Q: The target is a heavy metal-binding domain-containing protein from Enterococcaceae.

Target sequence: MSTHEQNQDYYVKEILLSTGNVNRPYIVRDIAFATETFDLDVFNESSDLNELLSGVKQQLKERAASYGASAVINCHFDHNHINDGEHKYIKIFAYGTIVQYTQTTIG

Starting binder: SEKSEEKKKKIDKLIEQFESFLERMQEKAKEEIEQQEDPEEAQKVVEKYIKMFKEQFEDFIKELQEILSS

Structure prediction before any mutation:
């Protein structure tokens, strides 16, 4: 079980996120959705777009890993600013197509 | 205070409705994708559900902003 968790983390790092297609045969397994909300008043001093996106990117990869999949393709990332009068928030949404390659590349 | 509580109730309900929609949409999408033997047809199903998601998400954000600005 603990070896499985370490291998899962390594496997998740290997999952490709692509904003387009891939040039390999595959089957489509599912749609992946990910979302996070950040309080911008807390993040104001250290706001880094790459850091803000890392959570939803990880969520997409983890969902693909749960299928034993190879990639998430046609990924899109969106955001919106929300102000409730006391706090400023950013809500991030991401989605993509979970695919599993059907052939081992032999050259 | 009572107006603030009404806002919170509306926001909570809106969030709950959107999350319920996502769960139902995910289940339906998976079932429909599993019916497709051809990856191109499966991708058309994915595109259909992504369009549905984007429309609902835009509506959700609009409604949320209207509540917050009222």
């Amino acid at each position: 079980m603990s070896t499985h968790e370490q291998n899962q983390d390594y496997y998740v790092k290997e999952i490709l996120l692509s904003t387009g297609n891939v040039n390999r045969p595959y089957i489509v397994r599912d749609i992946a959705f990910a979302t996070e909300t950040f309080d911008l008043d807390v993040f104001n001093e250290s706001s880094d777009l790459n850091e803000l996106l890392s959570g939803v990117k990880q969520q997409l990869k983890e969902r693909a890993a749960s299928y034993g999949a190879s990639a998430v393709i046609n990924c899109h990332f969106d955001h919106n600013h929300i102000n409730d009068g006391e706090h400023k928030y950013i809500k991030i949404f991401a989605y993509g197509t979970i695919v599993q390659y059907t052939q081992t590349t032999i050259g | 205070s009572e107006k603030s509580e009404e806002k919170k109730k509306k926001i909570d309900k809106l969030i709950e409705q959107f999350e319920s929609f996502l769960e139902r949409m995910q289940e339906k999408a998976k079932e429909e994708i599993e019916q497709q033997e051809d990856p191109e047809e499966a991708q058309k199903v994915v595109e259909k559900y992504i369009k549905m998601f984007k429309e609902q998400f835009e509506d959700f954000i609009k409604e949320l902003q209207e509540i917050l600005s009222s």

All structures and outcomes here come from prediction, with designs judged by computed interface scores instead of measured affinities.

What does Ile15Asn, in the binder's first helix, do?

A: The design ranks about the same. Ile15 has no consistent partner on the target, and the asparagine version cannot be placed reliably, so contacts explain little. The starting binder remains the best design so far.

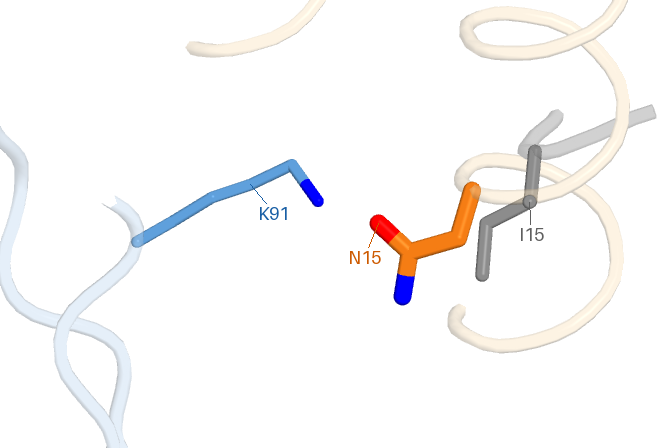
Ile15Asn near target Lys91, with the old side chain gray, the new one orange and target residues blue. Here and below, any dashes link polar atoms that lie close in one sampled model; the text counts only contacts that most of the models share.

Q: What about Ala42Ile, Ile50Leu and Phe57Ala together, in the second helix?

A: Predicted affinity falls, and the edits are dropped. The original residues rest against target Val28, Tyr95 and Phe93, respectively, while the variant's placement is uncertain. Losing the aromatic ring at 57 may hurt, but the three effects cannot be separated.

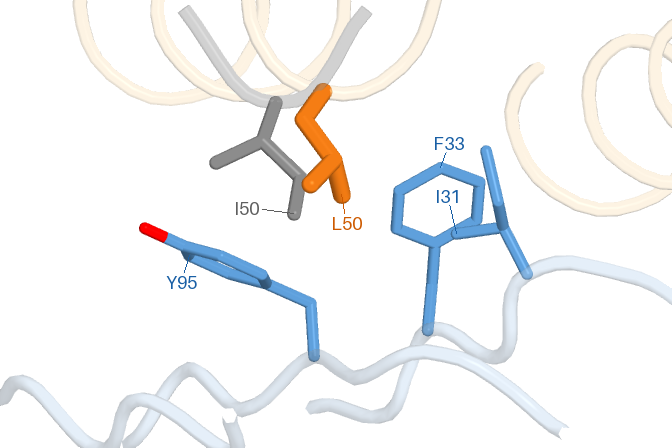
Ile50Leu beside target Ile31, Phe33 and Tyr95.

Q: How does Gln43Leu fare, in the same helix?

A: It is superior by the score and becomes the best design so far. Glutamine only grazes target Tyr26 and Val28, whereas leucine settles against Val28. A nonpolar side chain probably suits this hydrophobic spot on the target's strands better than an amide does.

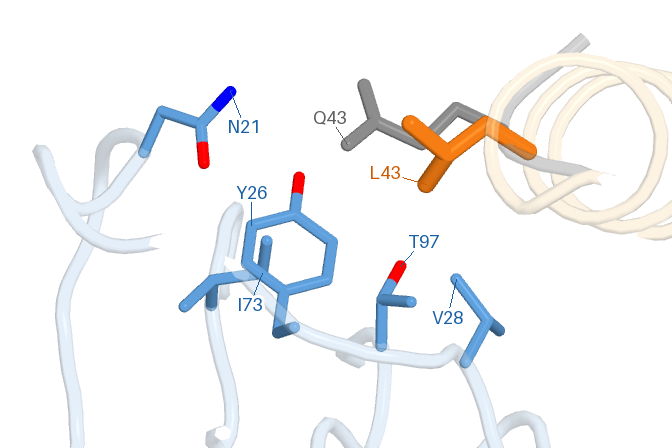
Gln43Leu with target Tyr26, Val28 and Thr97.

Q: With Leu43 in place, what does Lys30Tyr do in the first helix?

A: It ranks worse and is set aside. Tyrosine lies against target Asp30 and Tyr67, just as lysine does. Elsewhere, binder Lys8 and Ile11 pick up target Asp84 and Ile82, while binder Leu68 loses Asp84. These shifts offer no clear reason for the decline.

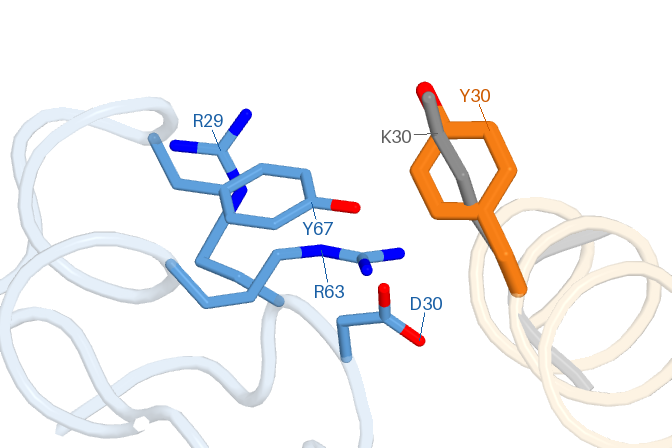
Lys30Tyr among target Arg29, Asp30, Arg63 and Tyr67.

Q: And Gln26Glu, Lys30Trp and Leu43Tyr in one design?

A: That is computed to be strongly unfavorable, and is discarded. Beforehand, binder Gln26 hydrogen-bonds to the backbone of target Ile31 and touches Phe33, Lys30 meets target Asp30 and Tyr67, and Leu43 meets target Val28. No dependable arrangement emerges afterward. Glutamate lacks glutamine's hydrogen-bond donor, which could matter, though either new ring might also fit poorly.

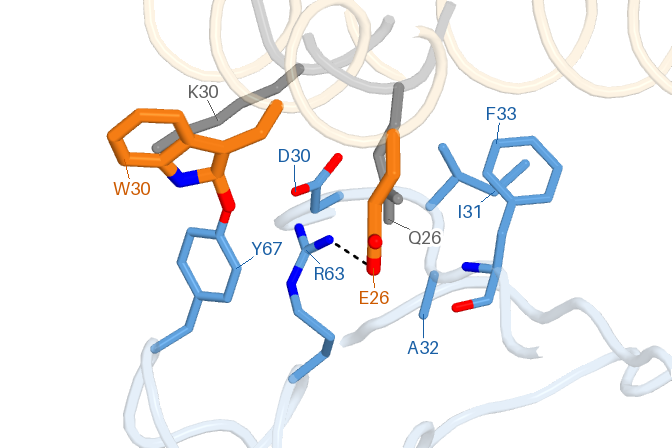
Gln26Glu and Lys30Trp near target Asp30, Ile31, Phe33 and Tyr67.

Q: What happens with Leu43Gly alone?

A: Predicted affinity falls steeply, so Leu43 stays. Glycine removes the side chain that covers target Val28, and the binder's position becomes uncertain. Glycine also tends to destabilize helices, so both lost packing and a looser second helix are plausible causes.

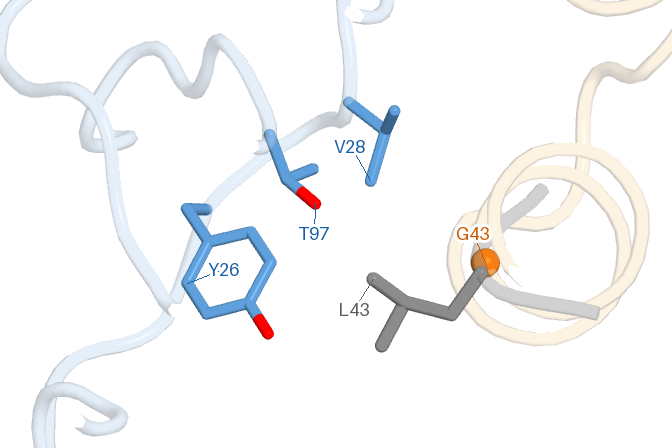
Leu43Gly opposite target Tyr26, Val28 and Thr97.

Q: How does Ile11Phe, in the first helix, compare?

A: It is essentially level by the score and is not kept. Isoleucine makes no lasting target contact, while phenylalanine reaches target Tyr89. That added aromatic contact alone appears to count for little.

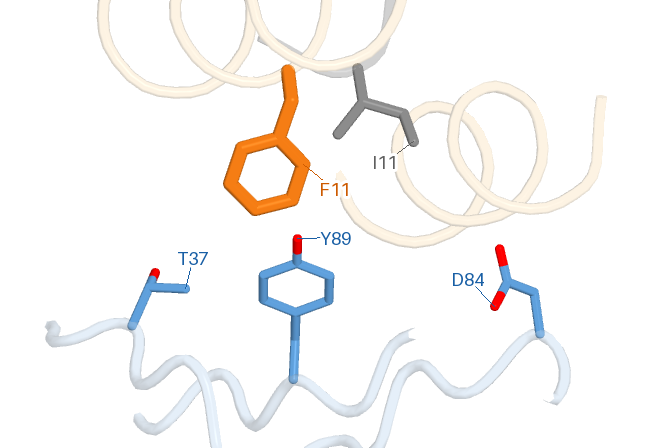
Ile11Phe with target Thr37, Asp84 and Tyr89.

Q: What about Phe53Asn, midway along the second helix?

A: The design is inferior by the score, and Phe53 is retained. Its ring sits among target Phe33, Phe93 and Tyr95, an aromatic patch on the strands. The variant has no trustworthy placement, and small, polar asparagine is probably a poor cover for that surface.

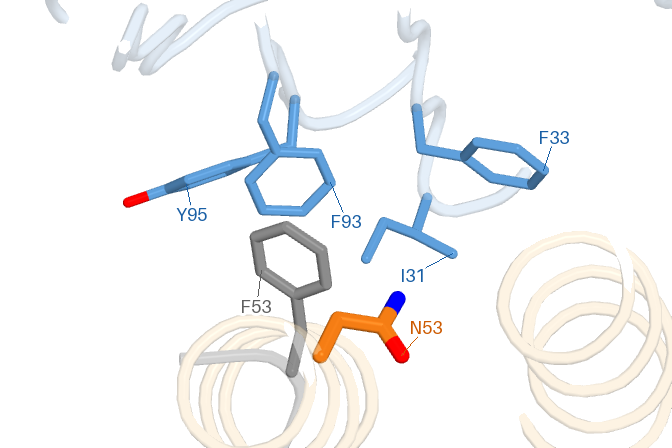
Phe53Asn facing target Ile31, Phe33, Phe93 and Tyr95.

Q: Suppose Lys30Tyr is combined with Lys54Gln and Phe57Tyr?

A: Predicted affinity rises, and all three edits enter the best design so far. Tyr30 keeps lysine's partners, target Asp30 and Tyr67. Gln54 hydrogen-bonds to target Tyr95, which Lys54 merely leans on. Tyr57 preserves the ring contact with target Phe93 and adds hydrogen bonds to target Asp78 and Asn80. Binder Ser4, Lys8 and Ile11 also gain contacts around the target's Asp84 loop, while Leu68 loses one there.

Since Lys30Tyr alone ranks worse, the gain plausibly comes from the new polar contacts at 54 and 57, though neither edit is isolated.

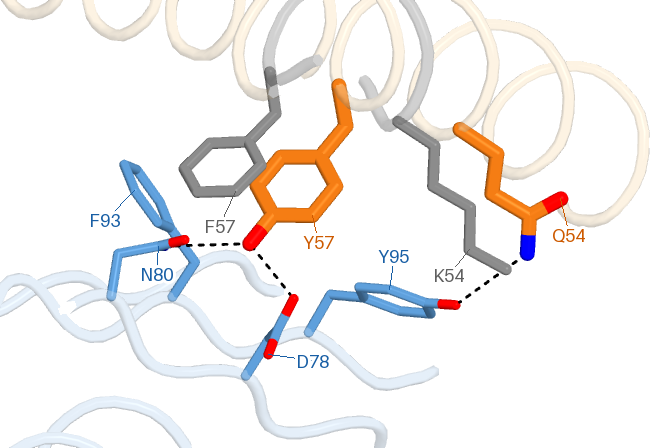
Phe57Tyr and Lys54Gln with target Asp78, Asn80, Phe93 and Tyr95.

Q: What does Ala29Leu do in the first helix?

A: It ranks far worse and is dropped. Alanine just brushes target Ile31, and with leucine the complex cannot be modelled with confidence. There may be room here for only a small side chain.

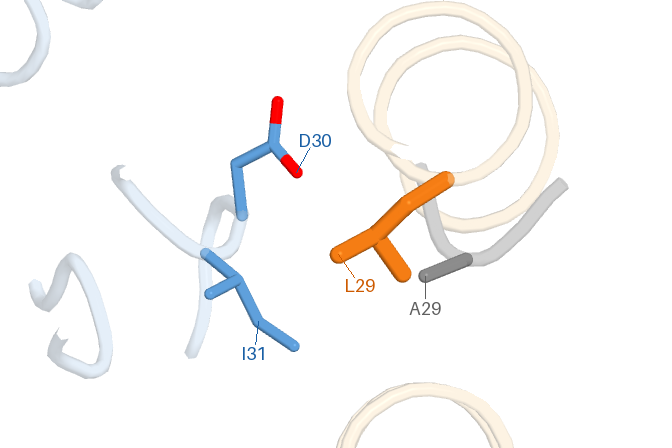
Ala29Leu next to target Asp30 and Ile31.

Q: How about Glu19Lys, Ile50Trp and Phe53Val?

A: The set is computed to be unfavorable, and none is kept. Position 19 trades a salt bridge with target Lys91 for contact with target Thr35. Trp50 keeps isoleucine's partner, target Tyr95, and adds a hydrogen bond to it, but Val53 reaches only target Phe33, where phenylalanine also covers Tyr95. Binder Glu23 gains a salt bridge to target Arg63, while Ser4, Lys8 and Ile11 lose contacts. The losses seem to outweigh the gains, with no single edit to blame.

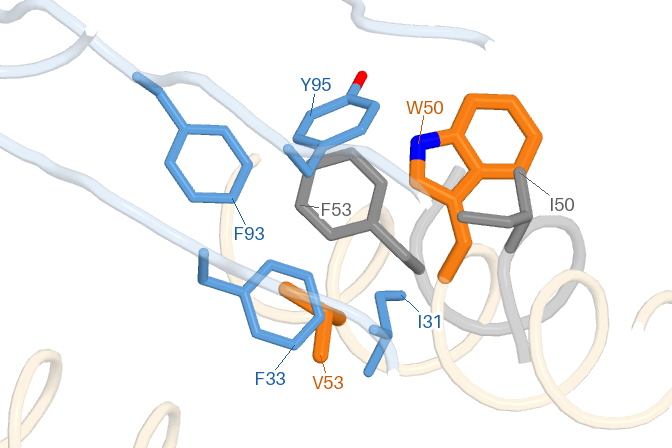
Ile50Trp and Phe53Val against target Ile31, Phe33, Phe93 and Tyr95.

Q: And Ile50Asp by itself?

A: This ranks better and is carried forward. Aspartate maintains isoleucine's contact with target Tyr95 and adds a hydrogen bond, suggesting that the tyrosine's hydroxyl welcomes a polar partner. Binder Gln26 also bonds to the backbone of target Phe33, Val46 replaces Ala42 against target Val28, and Leu64 meets target Asn80, so the benefit may be distributed.

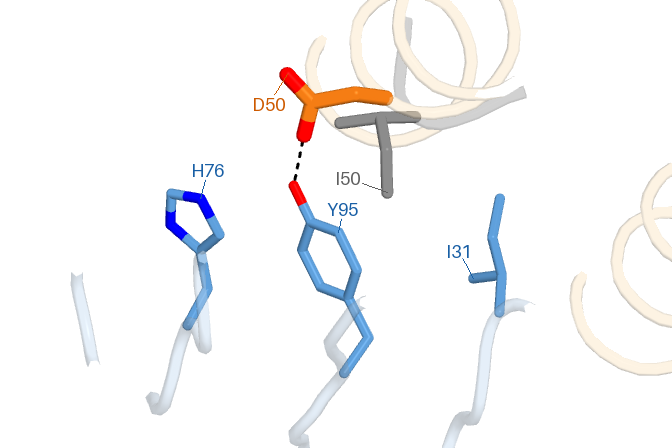
Ile50Asp near target Ile31, His76 and Tyr95.

Q: What comes of Leu68Ala, near the binder's C-terminus?

A: The design is far inferior by the score, so Leu68 stays. Leucine lies against target Ile82, whereas alanine meets target Asp84 instead. Binder Lys8 and Ile11 lose their hold on that region too, although a few contacts appear elsewhere. The larger hydrophobic side chain probably helps seat this end of both helices.

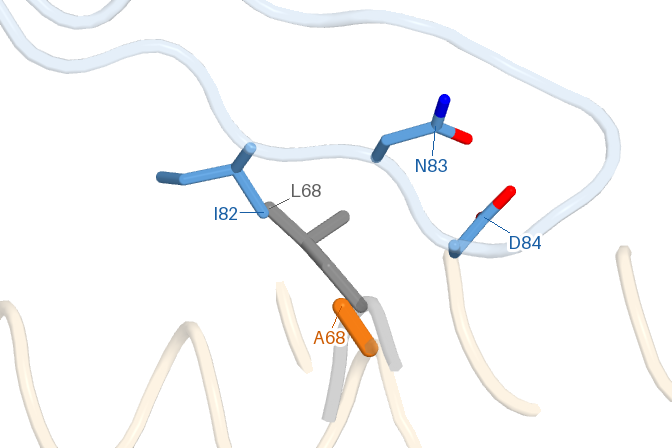
Leu68Ala by target Ile82, Asn83 and Asp84, with the old binder overlaid on the new pose.

Q: What about Ile15Val, Asp50Phe and Phe53Lys together?

A: Predicted affinity falls sharply, and the edits are discarded. Ile15 only skims target Ile82, Tyr89 and Lys91, but Asp50 hydrogen-bonds to target Tyr95 and Phe53 covers target Phe33 and Tyr95. The variant's geometry is unreliable. Removing the hydrogen bond and putting a charge on the aromatic patch are both possible costs.

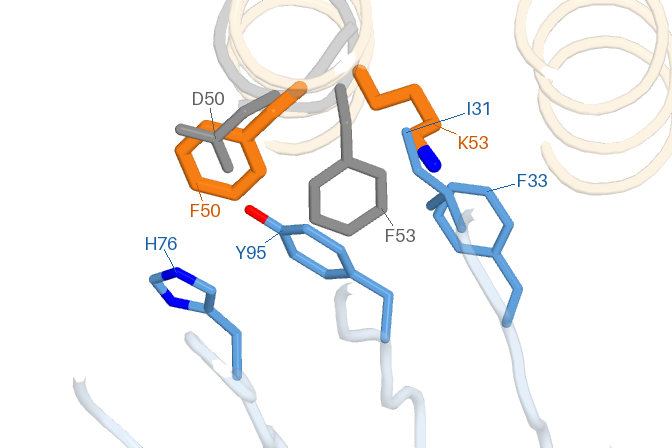
Asp50Phe and Phe53Lys near target Phe33 and Tyr95, with the variant overlaid on the earlier design's pose.

Q: How do Lys8Arg, Gln26Leu and Leu68Ala fare?

A: They rank far worse and are left behind. Lys8 touches target Asp84 and Glu86, and Arg8 forms a salt bridge with that aspartate. Leu26 rests on target Ile31 and Phe33 but cannot make glutamine's hydrogen bond to the backbone, and Ala68 scarcely reaches leucine's partner, target Ile82. Leu68Ala is very unfavorable alone, so it could account for the result without the other two.

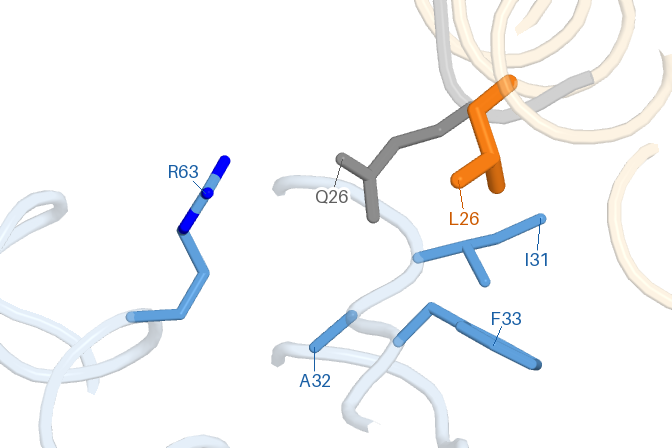
Gln26Leu with target Ile31, Ala32, Phe33 and Arg63.

Q: And Lys8Arg with Ile11Phe and Ile15Asn, all in the first helix?

A: This combination is computed to be favorable and becomes the best design so far. Arg8 has no steady partner, giving up lysine's contacts with target Asp84 and Glu86. Position 11 moves from target Ile82 and Asp84 to Thr37, and Asn15 turns a glancing contact with target Lys91 into a hydrogen bond. Binder Glu19 and Glu23 gain target Thr35 and Phe33, while Gln26 exchanges its bond to the Phe33 backbone for one to target Arg63.

Ile11Phe and Ile15Asn each change little in earlier designs, so the benefit may depend on their combination or on the surrounding residues.

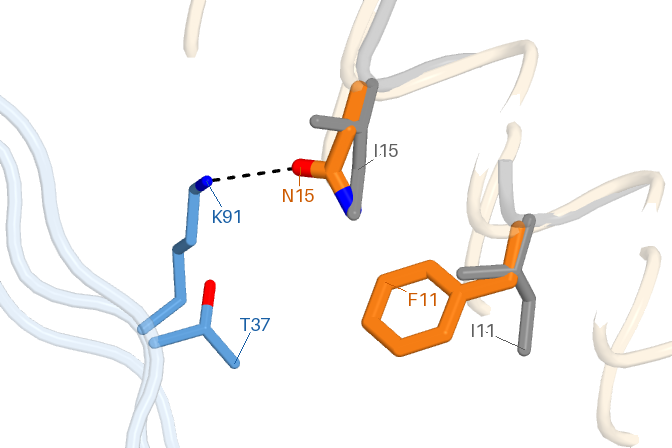
Ile11Phe and Ile15Asn by target Thr37 and Lys91, with the old binder overlaid on the new pose.

Q: What does Ser4Glu do, near the binder's N-terminus?

A: Predicted affinity falls a long way, and serine is retained. Serine hardly meets target Glu86, while glutamate lies against target Gly85 with its negative charge close to Glu86. Repulsion from this acidic loop is a likely cause. Binder Gln26 also loses hydrogen bonds to target Ile31 and Arg63, regaining one to the Phe33 backbone.

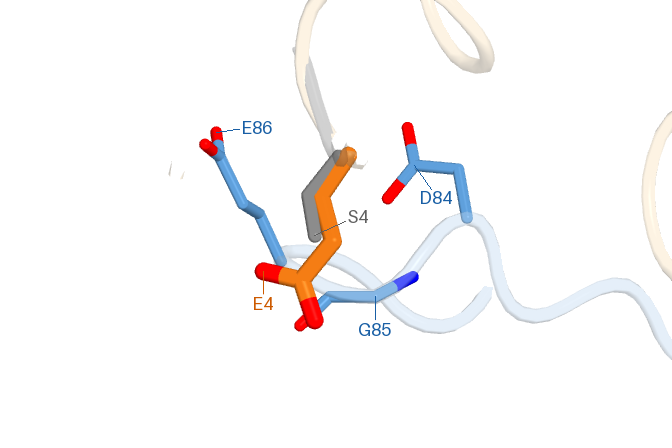
Ser4Glu beside target Asp84, Gly85 and Glu86, with the old binder overlaid on the new pose.

Q: How about Leu22Phe, in the first helix?

A: By the score it is much inferior, so Leu22 stays. Both side chains contact target Phe33 and Phe93, so the immediate partners do not explain it. The bulkier ring may shift the binder, since Gln26 loses its bond to target Ile31, and Ala29 and Ala42 leave target Ile31 and Val28. New contacts from binder Glu23 and Gln26 apparently do not compensate.

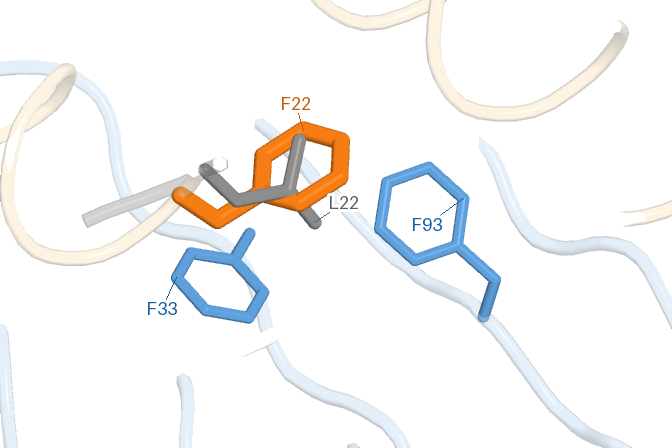
Leu22Phe against target Phe33 and Phe93.

Q: What happens with Phe60Thr, in the second helix?

A: The design ranks better, and the edit is kept. Phenylalanine presses against target Lys91, which threonine only brushes. Binder Tyr57 now contacts that lysine and hydrogen-bonds to its backbone, and binder Phe18 reaches target Thr35, although Gln54 loses some packing with target Tyr95. Removing the ring may let its neighbors settle closer.

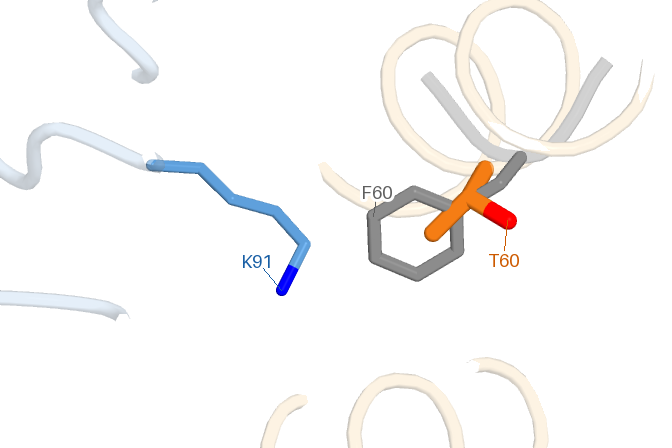
Phe60Thr near target Lys91.

Q: Which design is best overall?

A: The one carrying Lys8Arg, Ile11Phe, Ile15Asn, Lys30Tyr, Gln43Leu, Ile50Asp, Lys54Gln, Phe57Tyr and Phe60Thr. It ranks far better than the starting binder, and its interface is predicted with confidence.

Its sequence: SEKSEEKRKKFDKLNEQFESFLERMQEKAYEEIEQQEDPEEALKVVEKYDKMFQEQYEDTIKELQEILSS

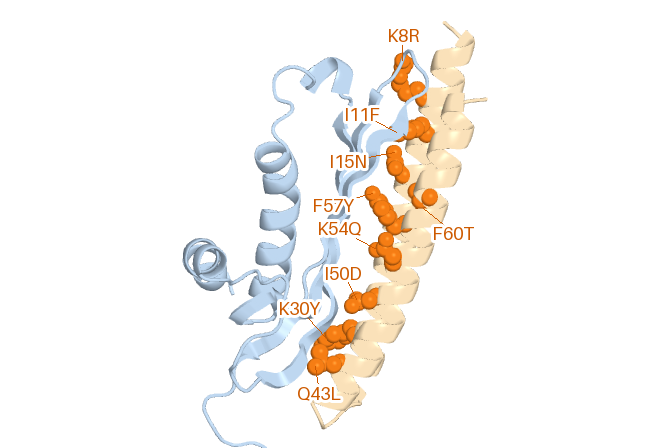
The whole final complex, with the target pale blue, the binder pale orange and side chains that differ from the start as orange spheres.

Q: What does this target want from a binder?

A: The predictions favor hydrophobic side chains of fitting size along the target's strands: Leu22 and Phe53 over target Phe33 and Phe93, Leu43 on target Val28, and Leu68 on target Ile82. Around that core they favor polar partners, with Asp50 and Gln54 at target Tyr95, Tyr57 at target Asn80 and Lys91, Asn15 at the same lysine, and Gln26 at target Arg63. Of these polar choices, only Asp50 shows a gain as a single edit.

They disfavor stripping the side chains at binder positions 43 and 68, making 53 polar, adding bulk at 22 or 29, and placing a negative charge at 4, beside target Glu86. At binder position 60, they prefer a small threonine to an aromatic ring.